User: The target is the DNA mismatch repair protein MutT from Actinocatenispora sera: MRRIAAVAGILVRDDRLLLVRQQFRVRGFWSLPGGTVEDGESLLAALSRELVEETGLRPGPVVRLAHVTELCTPSFLSTAHVFVVAGWSAVDGFAGDPAGEVVASEFVPLSTARERIATLPFPAMREPLLGYLSGDTDRFYSYVADGSLTEARRTVPG

The starting antibody Fv is: VH: QVQLVQSGAEVQKPGASVKVSCKASGYIFTDDYINWVRQATGQGLEWMGWMDPESGAAGYAQKFQGRVTLTRNTSISTAYMELTSLRSEDTAVYYCATEPFVGLVKLRHFDYWGQGTLVTVSS VL: DIQLTQSPSSLSASVGDSVTITCRASQGIIRRLAWYQQRPGKVPEVLIYAASSLYSGVPSRFSGSGSGTDFTLTISSLQPEDVATYYCQKNDNETVTFGQGTRLEIK

Modelled complex:
Amino acid sequence: MRRIAAVAGILVRDDRLLLVRQQFRVRGFWSLPGGTVEDGESLLAALSRELVEETGLRPGPVVRLAHVTELCTPSFLSTAHVFVVAGWSAVDGFAGDPAGEVVASEFVPLSTARERIATLPFPAMREPLLGYLSGDTDRFYSYVADGSLTEARRTVPG
Amino acid sequence: QVQLVQSGAEVQKPGASVKVSCKASGYIFTDDYINWVRQATGQGLEWMGWMDPESGAAGYAQKFQGRVTLTRNTSISTAYMELTSLRSEDTAVYYCATEPFVGLVKLRHFDYWGQGTLVTVSS
Amino acid sequence: DIQLTQSPSSLSASVGDSVTITCRASQGIIRRLAWYQQRPGKVPEVLIYAASSLYSGVPSRFSGSGSGTDFTLTISSLQPEDVATYYCQKNDNETVTFGQGTRLEIK
């Protein structure tokens, strides 16, 4: 069973949420900035690296956990830690995502953020974040997908 | 459980065309990109192109632009690679492979491969 | 237009040896390098993704490292079943490139 760790950042300023436009070939969507934790990398190191790469923003020291999302599939298990980042600074000389996949970053009003997140095709990303934006206090989400991430379903004990 | 099953070996003459099929099972066919890769005997791997089963859009390696067409039929979860104006140097094993697209995971690799289809071009 | 050059083109080593295969990119790559193993008569299988992440079920004797233009695959304590050709791969938005391959044999 392949295990994948991922991180994402919630950055809010003046009632605006930071979203990134991710594009790979013909598919694209708006999401939180973030990505996969590399071997030997702590969660917070991964968060800092991804934010700098994708948005040119370096997180400050005040970080708290919003929620954790688990996704179980026949081929892998992933765990995403979503962090609230209270402050940040801009990196000098930011020239865009070196990997070329994040093509825009933007602080958008929360109403616009909800609309964009509602179009995410992945329930395991979409539902926890919409819950967070609606004031939901759940901190753990578990999803199962039989073969399609777009049809993942939230599970409960028992 | 994910499985890609390709059509059988083909023998063709120079100037003809070939169409290789790749039937997917064990996942939602439209979720992942399909890539095509070929390998001549004793040679390395050569990427031919990608195809998005959802939209039908495709992109091609420059070497194959104009000769290769990547398509699919979503109702039977099958991808196709058609190569035209065949030459002897097109003799190779042709593979289809899945390429996952997972939200926060921005990793680019080919997970599952078909068994390969030998296409022989000889007079 | 990023090219990948593997070194060496072939090598021969004994069971128990540690071997290193290098992959050099013509331009910098950000963690989108993968390594594949193709055993004789078999289809390619992914070993390493994101330069250093071990794919599920791959023995821990395989490891990947590197960044920018220089990447390595290391096999510690070589086993007889490791006889294969190894390929590095980069994948970007538009194109995929494979290295030319490194053939590994057991002497």
């Amino acid at each position: 069973m392949r295990r994948i760790a991922a991180v994402a950042g919630i950055l809010v300023r003046d009632d605006r949420l930071l979203l990134v436009r991710q594009q790979f070939r013909v598919r694209g969507f708006w999401s939180l900035p973030g990505g996969t934790v590399e071997d030997g990398e702590s969660l917070l190191a991964a968060l800092s690296r991804e934010l700098v790469e994708e948005t040119g923003l370096r997180p400050g020291p005040v970080v708290r956990l919003a929620h954790v999302t688990e996704l179980c599939t026949p081929s892998f298990l992933s765990t995403a830690h979503v962090f609230v980042v209270a402050g940040w600074s801009a990196v000098d000389g930011f020239a865009g995502d070196p990997a070329g996949e994040v093509v825009a970053s933007e602080f958008v009003p929360l109403s616009t953020a909800r609309e964009r997140i509602a179009t995410l095709p992945f329930p395991a990303m979409r539902e926890p974040l919409l819950g967070y934006l609606s004031g939901d206090t759940d901190r753990f989400y578990s999803y199962v997908a039989d073969g399609s991430l777009t049809e993942a379903r939230r599970t409960v004990p028992g | 459980q994910v499985q890609l099953v390709q059509s059988g070996a083909e023998v063709q003459k120079p100037g003809a065309s070939v169409k290789v099929s790749c039937k997917a099972s064990g996942y939602i066919f439209t979720d992942d990109y399909i890539n095509w890769v070929r390998q001549a005997t004793g040679q390395g791997l050569e990427w031919m192109g990608w195809m998005d089963p959802e939209s039908g859009a495709a992109g091609y390696a420059q070497k194959f632009q104009g000769r290769v067409t990547l398509t699919r039929n979503t109702s039977i979860s099958t991808a196709y690679m058609e190569l035209t104006s065949l030459r002897s140097e097109d003799t190779a094993v042709y593979y289809c492979a899945t390429e996952p697209f997972v939200g926060l995971v921005k990793l680019r690799h080919f997970d599952y491969w078909g068994q390969g289809t030998l296409v022989t071009v000889s007079s | 237009d990023i090219q990948l050059t593997q070194s060496p083109s072939s090598l021969s080593a004994s069971v128990g040896d540690s071997v290193t295969i290098t992959c050099r990119a013509s331009q910098g790559i950000i963690r989108r390098l993968a390594w594949y193993q193709q055993r004789p008569g078999k289809v390619p299988e992914v070993l390493i993704y994101a330069a250093s992440s071990l794919y599920s079920g791959v023995p821990s004797r395989f490891s990947g490292s590197g960044s920018g233009t220089d990447f390595t695959l290391t096999i510690s304590s070589l086993q007889p079943e490791d006889v294969a050709t190894y390929y590095c791969q980069k994948n970007d938005n538009e194109t995929v490139t494979f290295g030319q391959g490194t053939r590994l044999e057991i002497k």

How does it sit?

Model: Every structure and binding outcome here is computed, not observed. Numbering runs sequentially along each chain; antibody residues are marked heavy or light, and all others are the target's.

Heavy Tyr33, Trp50 and Phe101 gather around the target's Phe24 to Phe29 stretch, where heavy Glu99 and Asp52 pair with Arg25 and Arg27. Heavy CDR3 also touches Phe76 and reaches Glu50 and Glu54, while light CDR1 meets Glu38, Glu53 and Glu101. This design is our initial reference.

User: Up, down or flat: binding after heavy Val102Trp + Val105Ser?

Model: Up, as predicted. In CDR3, heavy Trp102 keeps valine's contacts with Phe76 and Leu149 and adds Leu71 and Phe122, plausibly filling a hydrophobic patch better. Heavy Ser105 trades packing on Ile4 for hydrogen bonds to Thr36 and, through its backbone, Gln22. This mutant alone cannot apportion the credit, but it becomes the reference.

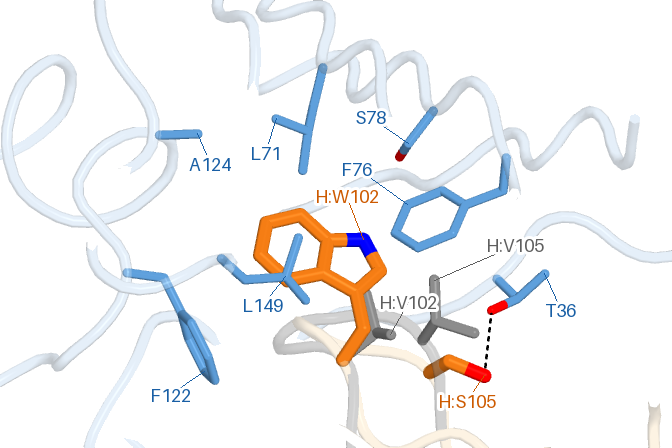
Heavy Val102Trp + Val105Ser near Thr36, Leu71, Phe76 and Phe122, with old side chains gray, new ones orange and target residues blue. Each close-up shows one of several predicted models, with close polar atoms joined by dashes; the text goes by what most predictions agree on, which may be fewer bonds.

User: What happens to affinity with heavy Tyr33Trp + light Arg31Ile + light Leu54Ala?

Model: Predicted affinity falls. In CDR1, heavy Trp33 still lies against Arg25 and Arg27 but loses tyrosine's hydrogen bonds to the target backbone. Light Ile31 gives up salt bridges to Glu38 and Glu53 for contact with Pro98. Light position 54 hardly touches the target either way. Either CDR1 change could be responsible.

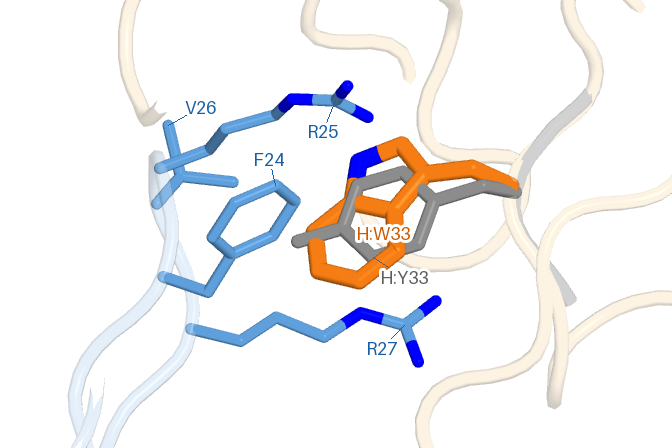
Heavy Tyr33Trp beside the target's Phe24, Arg25, Val26 and Arg27.

User: What's the verdict on heavy Tyr33Arg + light Arg32Asn?

Model: Unfavorable: much weaker predicted binding, with no reliable placement of the antibody. The new contacts are therefore unknown. Heavy Arg33 might be repelled by Arg25 and Arg27, and neutral light Asn32 cannot keep the salt bridge to Glu101.

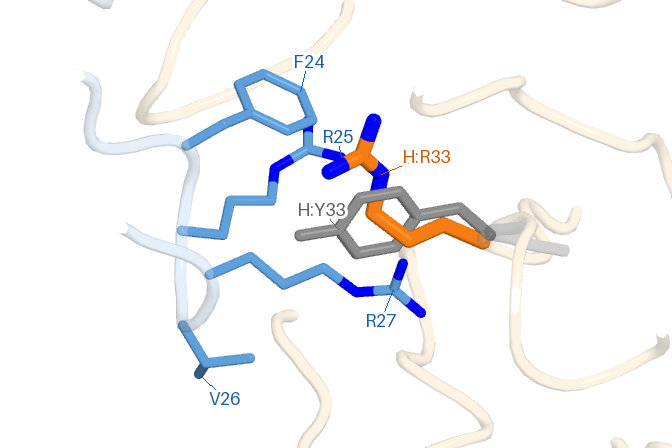
Heavy Tyr33Arg with target residues Phe24 through Arg27.

User: How would heavy Trp102Leu + Ser105Val change engagement with the target?

Model: It weakens modelled engagement. Heavy Leu102 retains only Phe76 from tryptophan's patch, and heavy Val105 returns to Ile4 without the hydrogen bonds. Both losses may contribute.

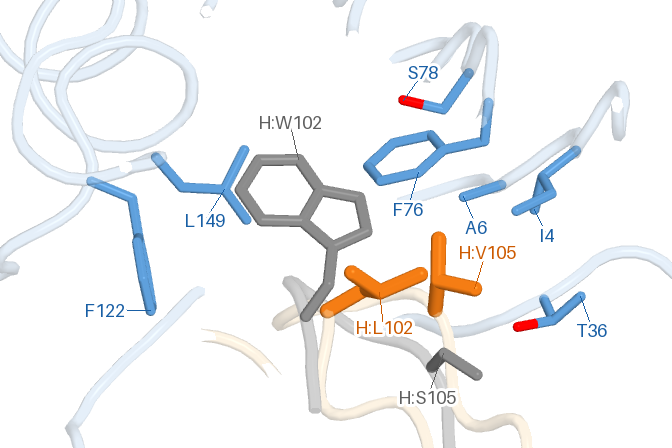
Heavy Trp102Leu + Ser105Val near the target's Ile4, Thr36, Phe76 and Phe122.

User: How would heavy Asn35Ser + Pro100Lys change the interaction?

Model: It would weaken it, by prediction. Both positions only graze the target before and after, so their own contacts explain little. Heavy Ser105 loses its bond to Gln22 and heavy Lys106 its packing on Glu101; perhaps removing a rigid proline loosens CDR3.

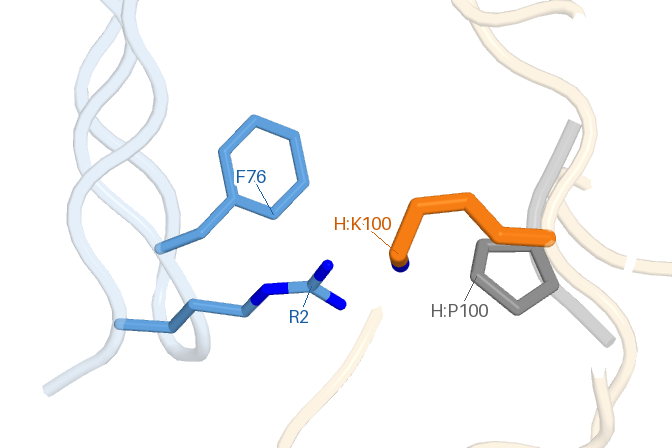
Heavy Pro100Lys with the target's Arg2 and Phe76.

User: In short, what is the expected effect of light Arg31Ser?

Model: Expected to diminish binding. The arginine bridges to Glu38 and Glu53, whereas serine makes no lasting contact, and heavy Ser105 also loses its hydrogen bonds. The acidic partners apparently make a positive charge worthwhile here, despite nearby Arg49.

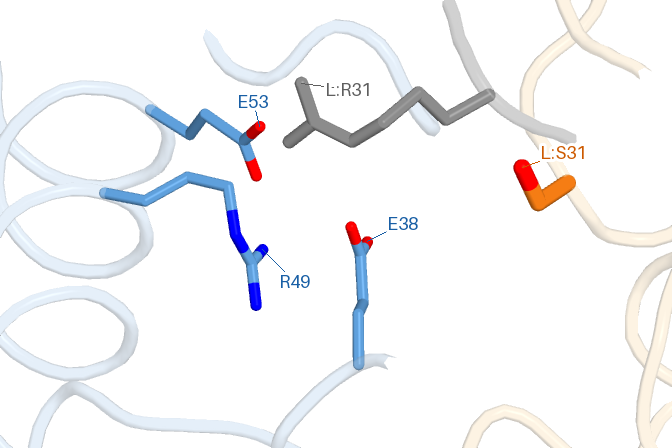
Light Arg31Ser beside the target's Glu38, Arg49 and Glu53.

User: Up, down or flat after heavy His109Tyr?

Model: Flat, in the prediction. Neither ring holds a contact with the target from this CDR3 position, so the reference stays.

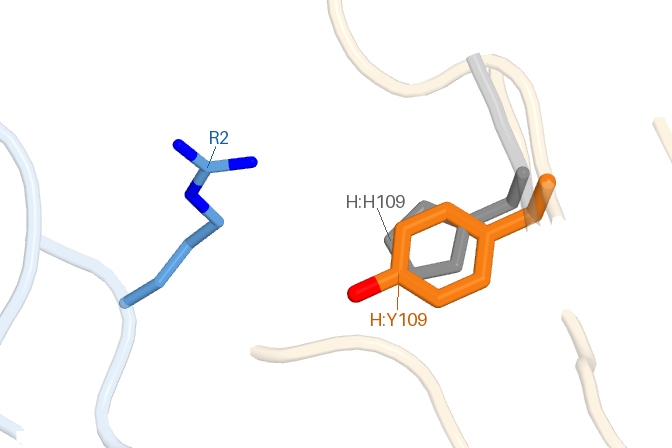
Heavy His109Tyr with the target's Arg2.

User: What happens to affinity with light Tyr55Phe?

Model: Computed affinity holds steady. Both side chains merely brush Arg2 from CDR2, suggesting that the hydroxyl contributes little. The change is not kept.

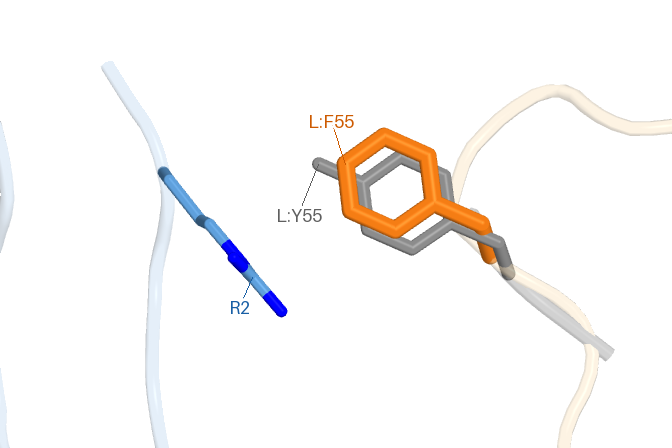
Light Tyr55Phe near the target's Arg2, with the old binder laid onto the new pose.

User: What's the verdict on heavy Trp102Arg + heavy Arg108Asp + light Ile30Leu?

Model: Unfavorable: weaker predicted binding. Heavy Arg102 loses Leu71 and Phe122 and puts its charge close to Arg2. Heavy Asp108 forfeits packing on Phe24 and the salt bridge to Glu101. Light Leu30 picks up Pro98. Both heavy changes look electrostatically ill suited, though neither is tested alone.

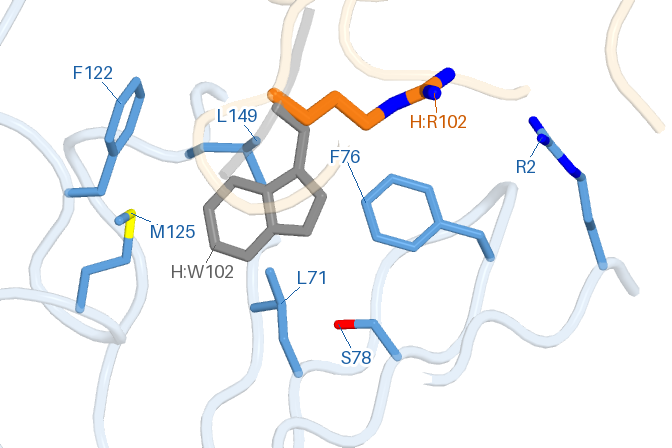
Heavy Trp102Arg near the target's Arg2, Leu71, Phe76 and Phe122.

User: How would heavy Lys106Arg change engagement?

Model: It weakens predicted engagement. The lysine packs on Gln22 and Glu101, hydrogen-bonds to the Gly34 backbone and pairs with Glu54. Arginine instead turns toward Glu38 and Glu53, close to positive Arg49, while heavy Leu104 leaves Gly34 and Met125. The charge is conserved, but the bulkier tip may not fit lysine's site.

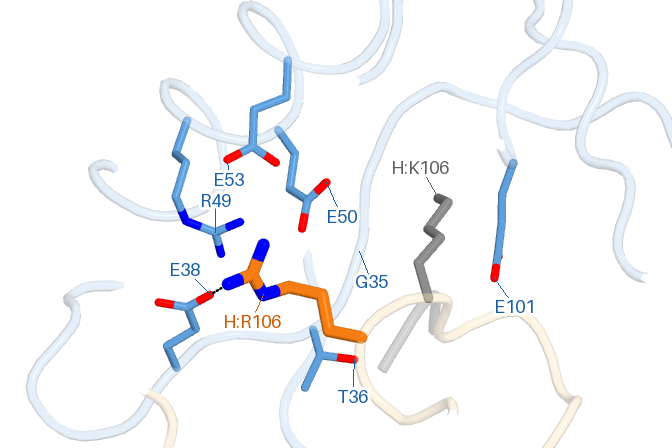
Heavy Lys106Arg among the target's Glu38, Arg49, Glu53 and Glu101.

User: How would heavy Trp102Val alone change the interaction?

Model: The prediction is that it would weaken it. Valine touches only Phe76, letting go of Leu71, Phe122 and Leu149, and neighboring CDR3 contacts with Gln22 disappear. Since heavy Ser105 stays, this mutant isolates the tryptophan's benefit, probably its broad hydrophobic surface.

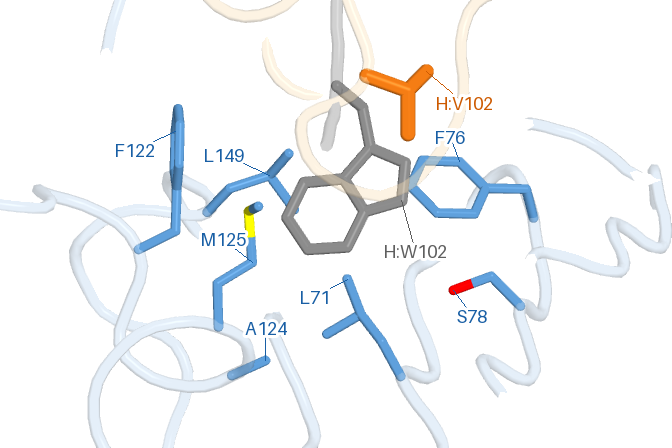
Heavy Trp102Val beside the target's Leu71, Phe76, Phe122 and Leu149.

User: Briefly, what should heavy Trp50Gln + Phe101Val do?

Model: They are expected to diminish binding sharply, and no dependable pose emerges. In the reference, heavy Trp50 in CDR2 rests on Arg25 and Val26, and heavy Phe101 on Phe24, Arg27 and Phe29. Removing both rings probably strips too much packing from this stretch, though their separate shares are unknown.

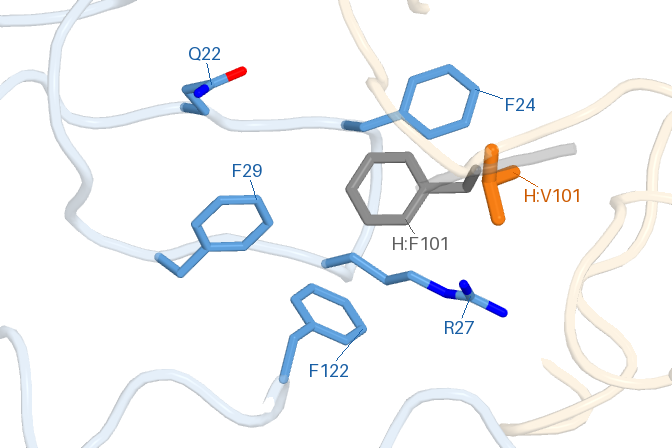
Heavy Phe101Val near the target's Phe24, Arg27 and Phe29.

User: Up, down or flat after light Arg32Lys?

Model: Up, by prediction. Lysine preserves the salt bridge to Glu101 and adds packing on Ala99 and Glu101. Next door, light Arg31 gains packing and a hydrogen bond at Pro98, although heavy Ser105 loses its bond to Thr36. The slimmer cation may let CDR1 settle against this target loop. This mutant becomes the reference.

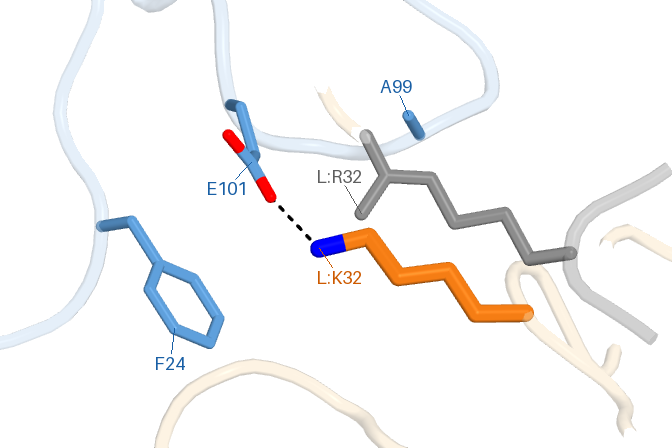
Light Arg32Lys with the target's Phe24, Ala99 and Glu101.

User: What happens to affinity with heavy Leu104Ile?

Model: Modelled affinity falls. This CDR3 residue keeps Gly34 but exchanges Met125 for Ala6 and Gly35, and heavy Ile28 loses Pro74. With heavy Lys106 gaining a bridge to Glu50, the contacts give no clear explanation; branching nearer the backbone may suit the loop less well.

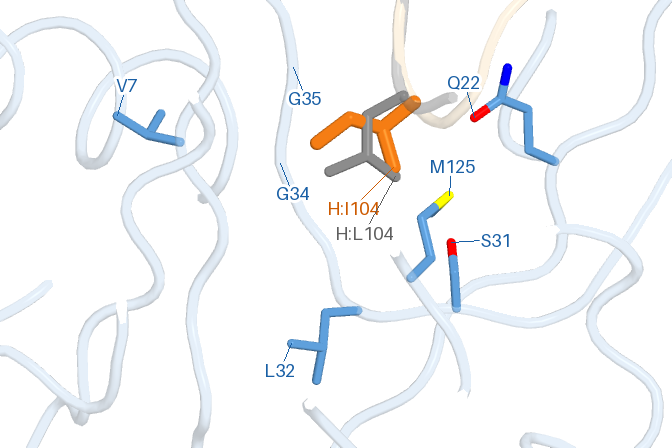
Heavy Leu104Ile near the target's Gly34, Gly35 and Met125.

User: What's the verdict on heavy Glu54Ile + Glu99Gln + Lys106Leu?

Model: Unfavorable: predicted binding is far weaker, and the antibody shifts. Heavy Ile54 gains packing on Arg27, but heavy Gln99 loses the Arg25 salt bridge, and heavy Leu106 holds none of lysine's contacts, including the bridge to the target's Glu54. Losing these charged anchors together is a plausible cause.

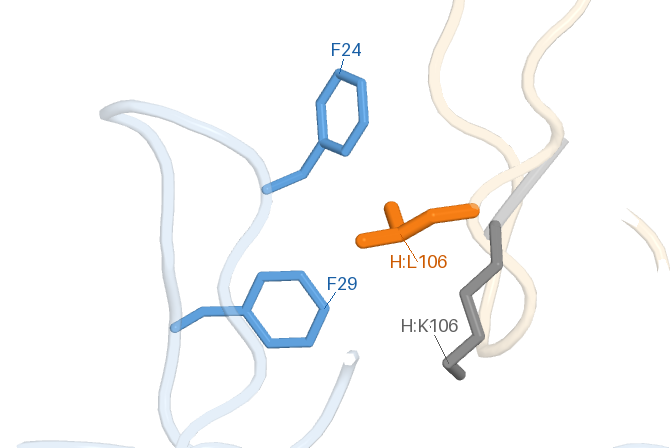
Heavy Lys106Leu with the target's Phe24 and Phe29, the old binder laid onto the new pose.

User: How would heavy Tyr33Gln + heavy Ser105Arg + light Tyr55His change engagement?

Model: It strengthens predicted engagement. Heavy Arg105 still hydrogen-bonds to Gln22, now packs against it, and adds a bond to the Gly34 backbone and a salt bridge to Glu54. Heavy Gln33 gives up tyrosine's bonds to the target backbone but keeps Phe24 packing and hydrogen-bonds to Arg25. Light His55 still only skims Arg2. The arginine looks well matched to its acidic surroundings, but no change is isolated. All three are carried forward.

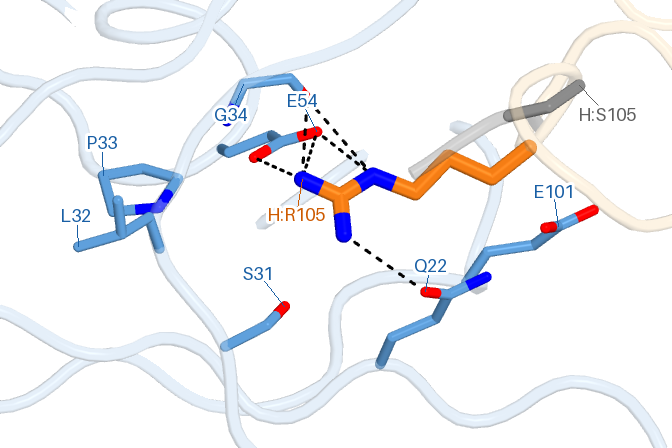
Heavy Ser105Arg among the target's Gln22, Gly34, Glu54 and Glu101.

User: Which design comes out best overall?

Model: That last mutant, with a confidently modelled interface and much better predicted binding than the start. It carries heavy Tyr33Gln + Val102Trp + Val105Arg and light Arg32Lys + Tyr55His: VH: QVQLVQSGAEVQKPGASVKVSCKASGYIFTDDQINWVRQATGQGLEWMGWMDPESGAAGYAQKFQGRVTLTRNTSISTAYMELTSLRSEDTAVYYCATEPFWGLRKLRHFDYWGQGTLVTVSS VL: DIQLTQSPSSLSASVGDSVTITCRASQGIIRKLAWYQQRPGKVPEVLIYAASSLHSGVPSRFSGSGSGTDFTLTISSLQPEDVATYYCQKNDNETVTFGQGTRLEIK

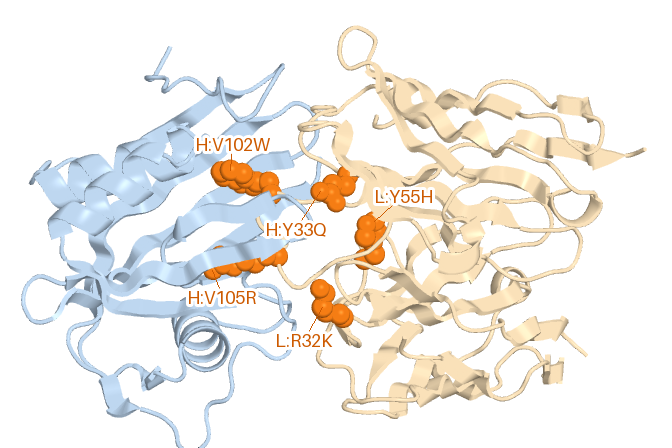
The final complex, with the target pale blue, the binder pale orange and side chains differing from the start as orange spheres.

User: What does this target want from a binder?

Model: The predictions favor a large aromatic at heavy 102, where tryptophan covers Leu71, Phe76, Phe122 and Leu149, and leucine over isoleucine at heavy 104.

They also favor positive side chains facing the target's acids. In the final model, heavy Arg105 pairs with Glu54, heavy Lys106 with Glu50, Glu53, Glu54 and Asp97, and heavy Arg108 and light Lys32 with Glu101. Shape seems to matter too, since lysine outperforms arginine at heavy 106 and light 32. Arginine beats serine at light 31, although its salt bridges are absent from the final model.

Around Phe24 to Phe29, the favored designs keep the rings of heavy Trp50 and Phe101 and the acids of heavy Asp52 and Glu99. Heavy 33 accommodates tyrosine or glutamine, while the swaps at heavy 109 and light 55 tested alone make little difference.

The predictions argue against shrinking heavy 102 or replacing heavy Lys106. Less certainly, because the changes come in groups, they caution against removing both rings, replacing heavy Pro100, or placing like charges together at heavy 33, 102 or 108.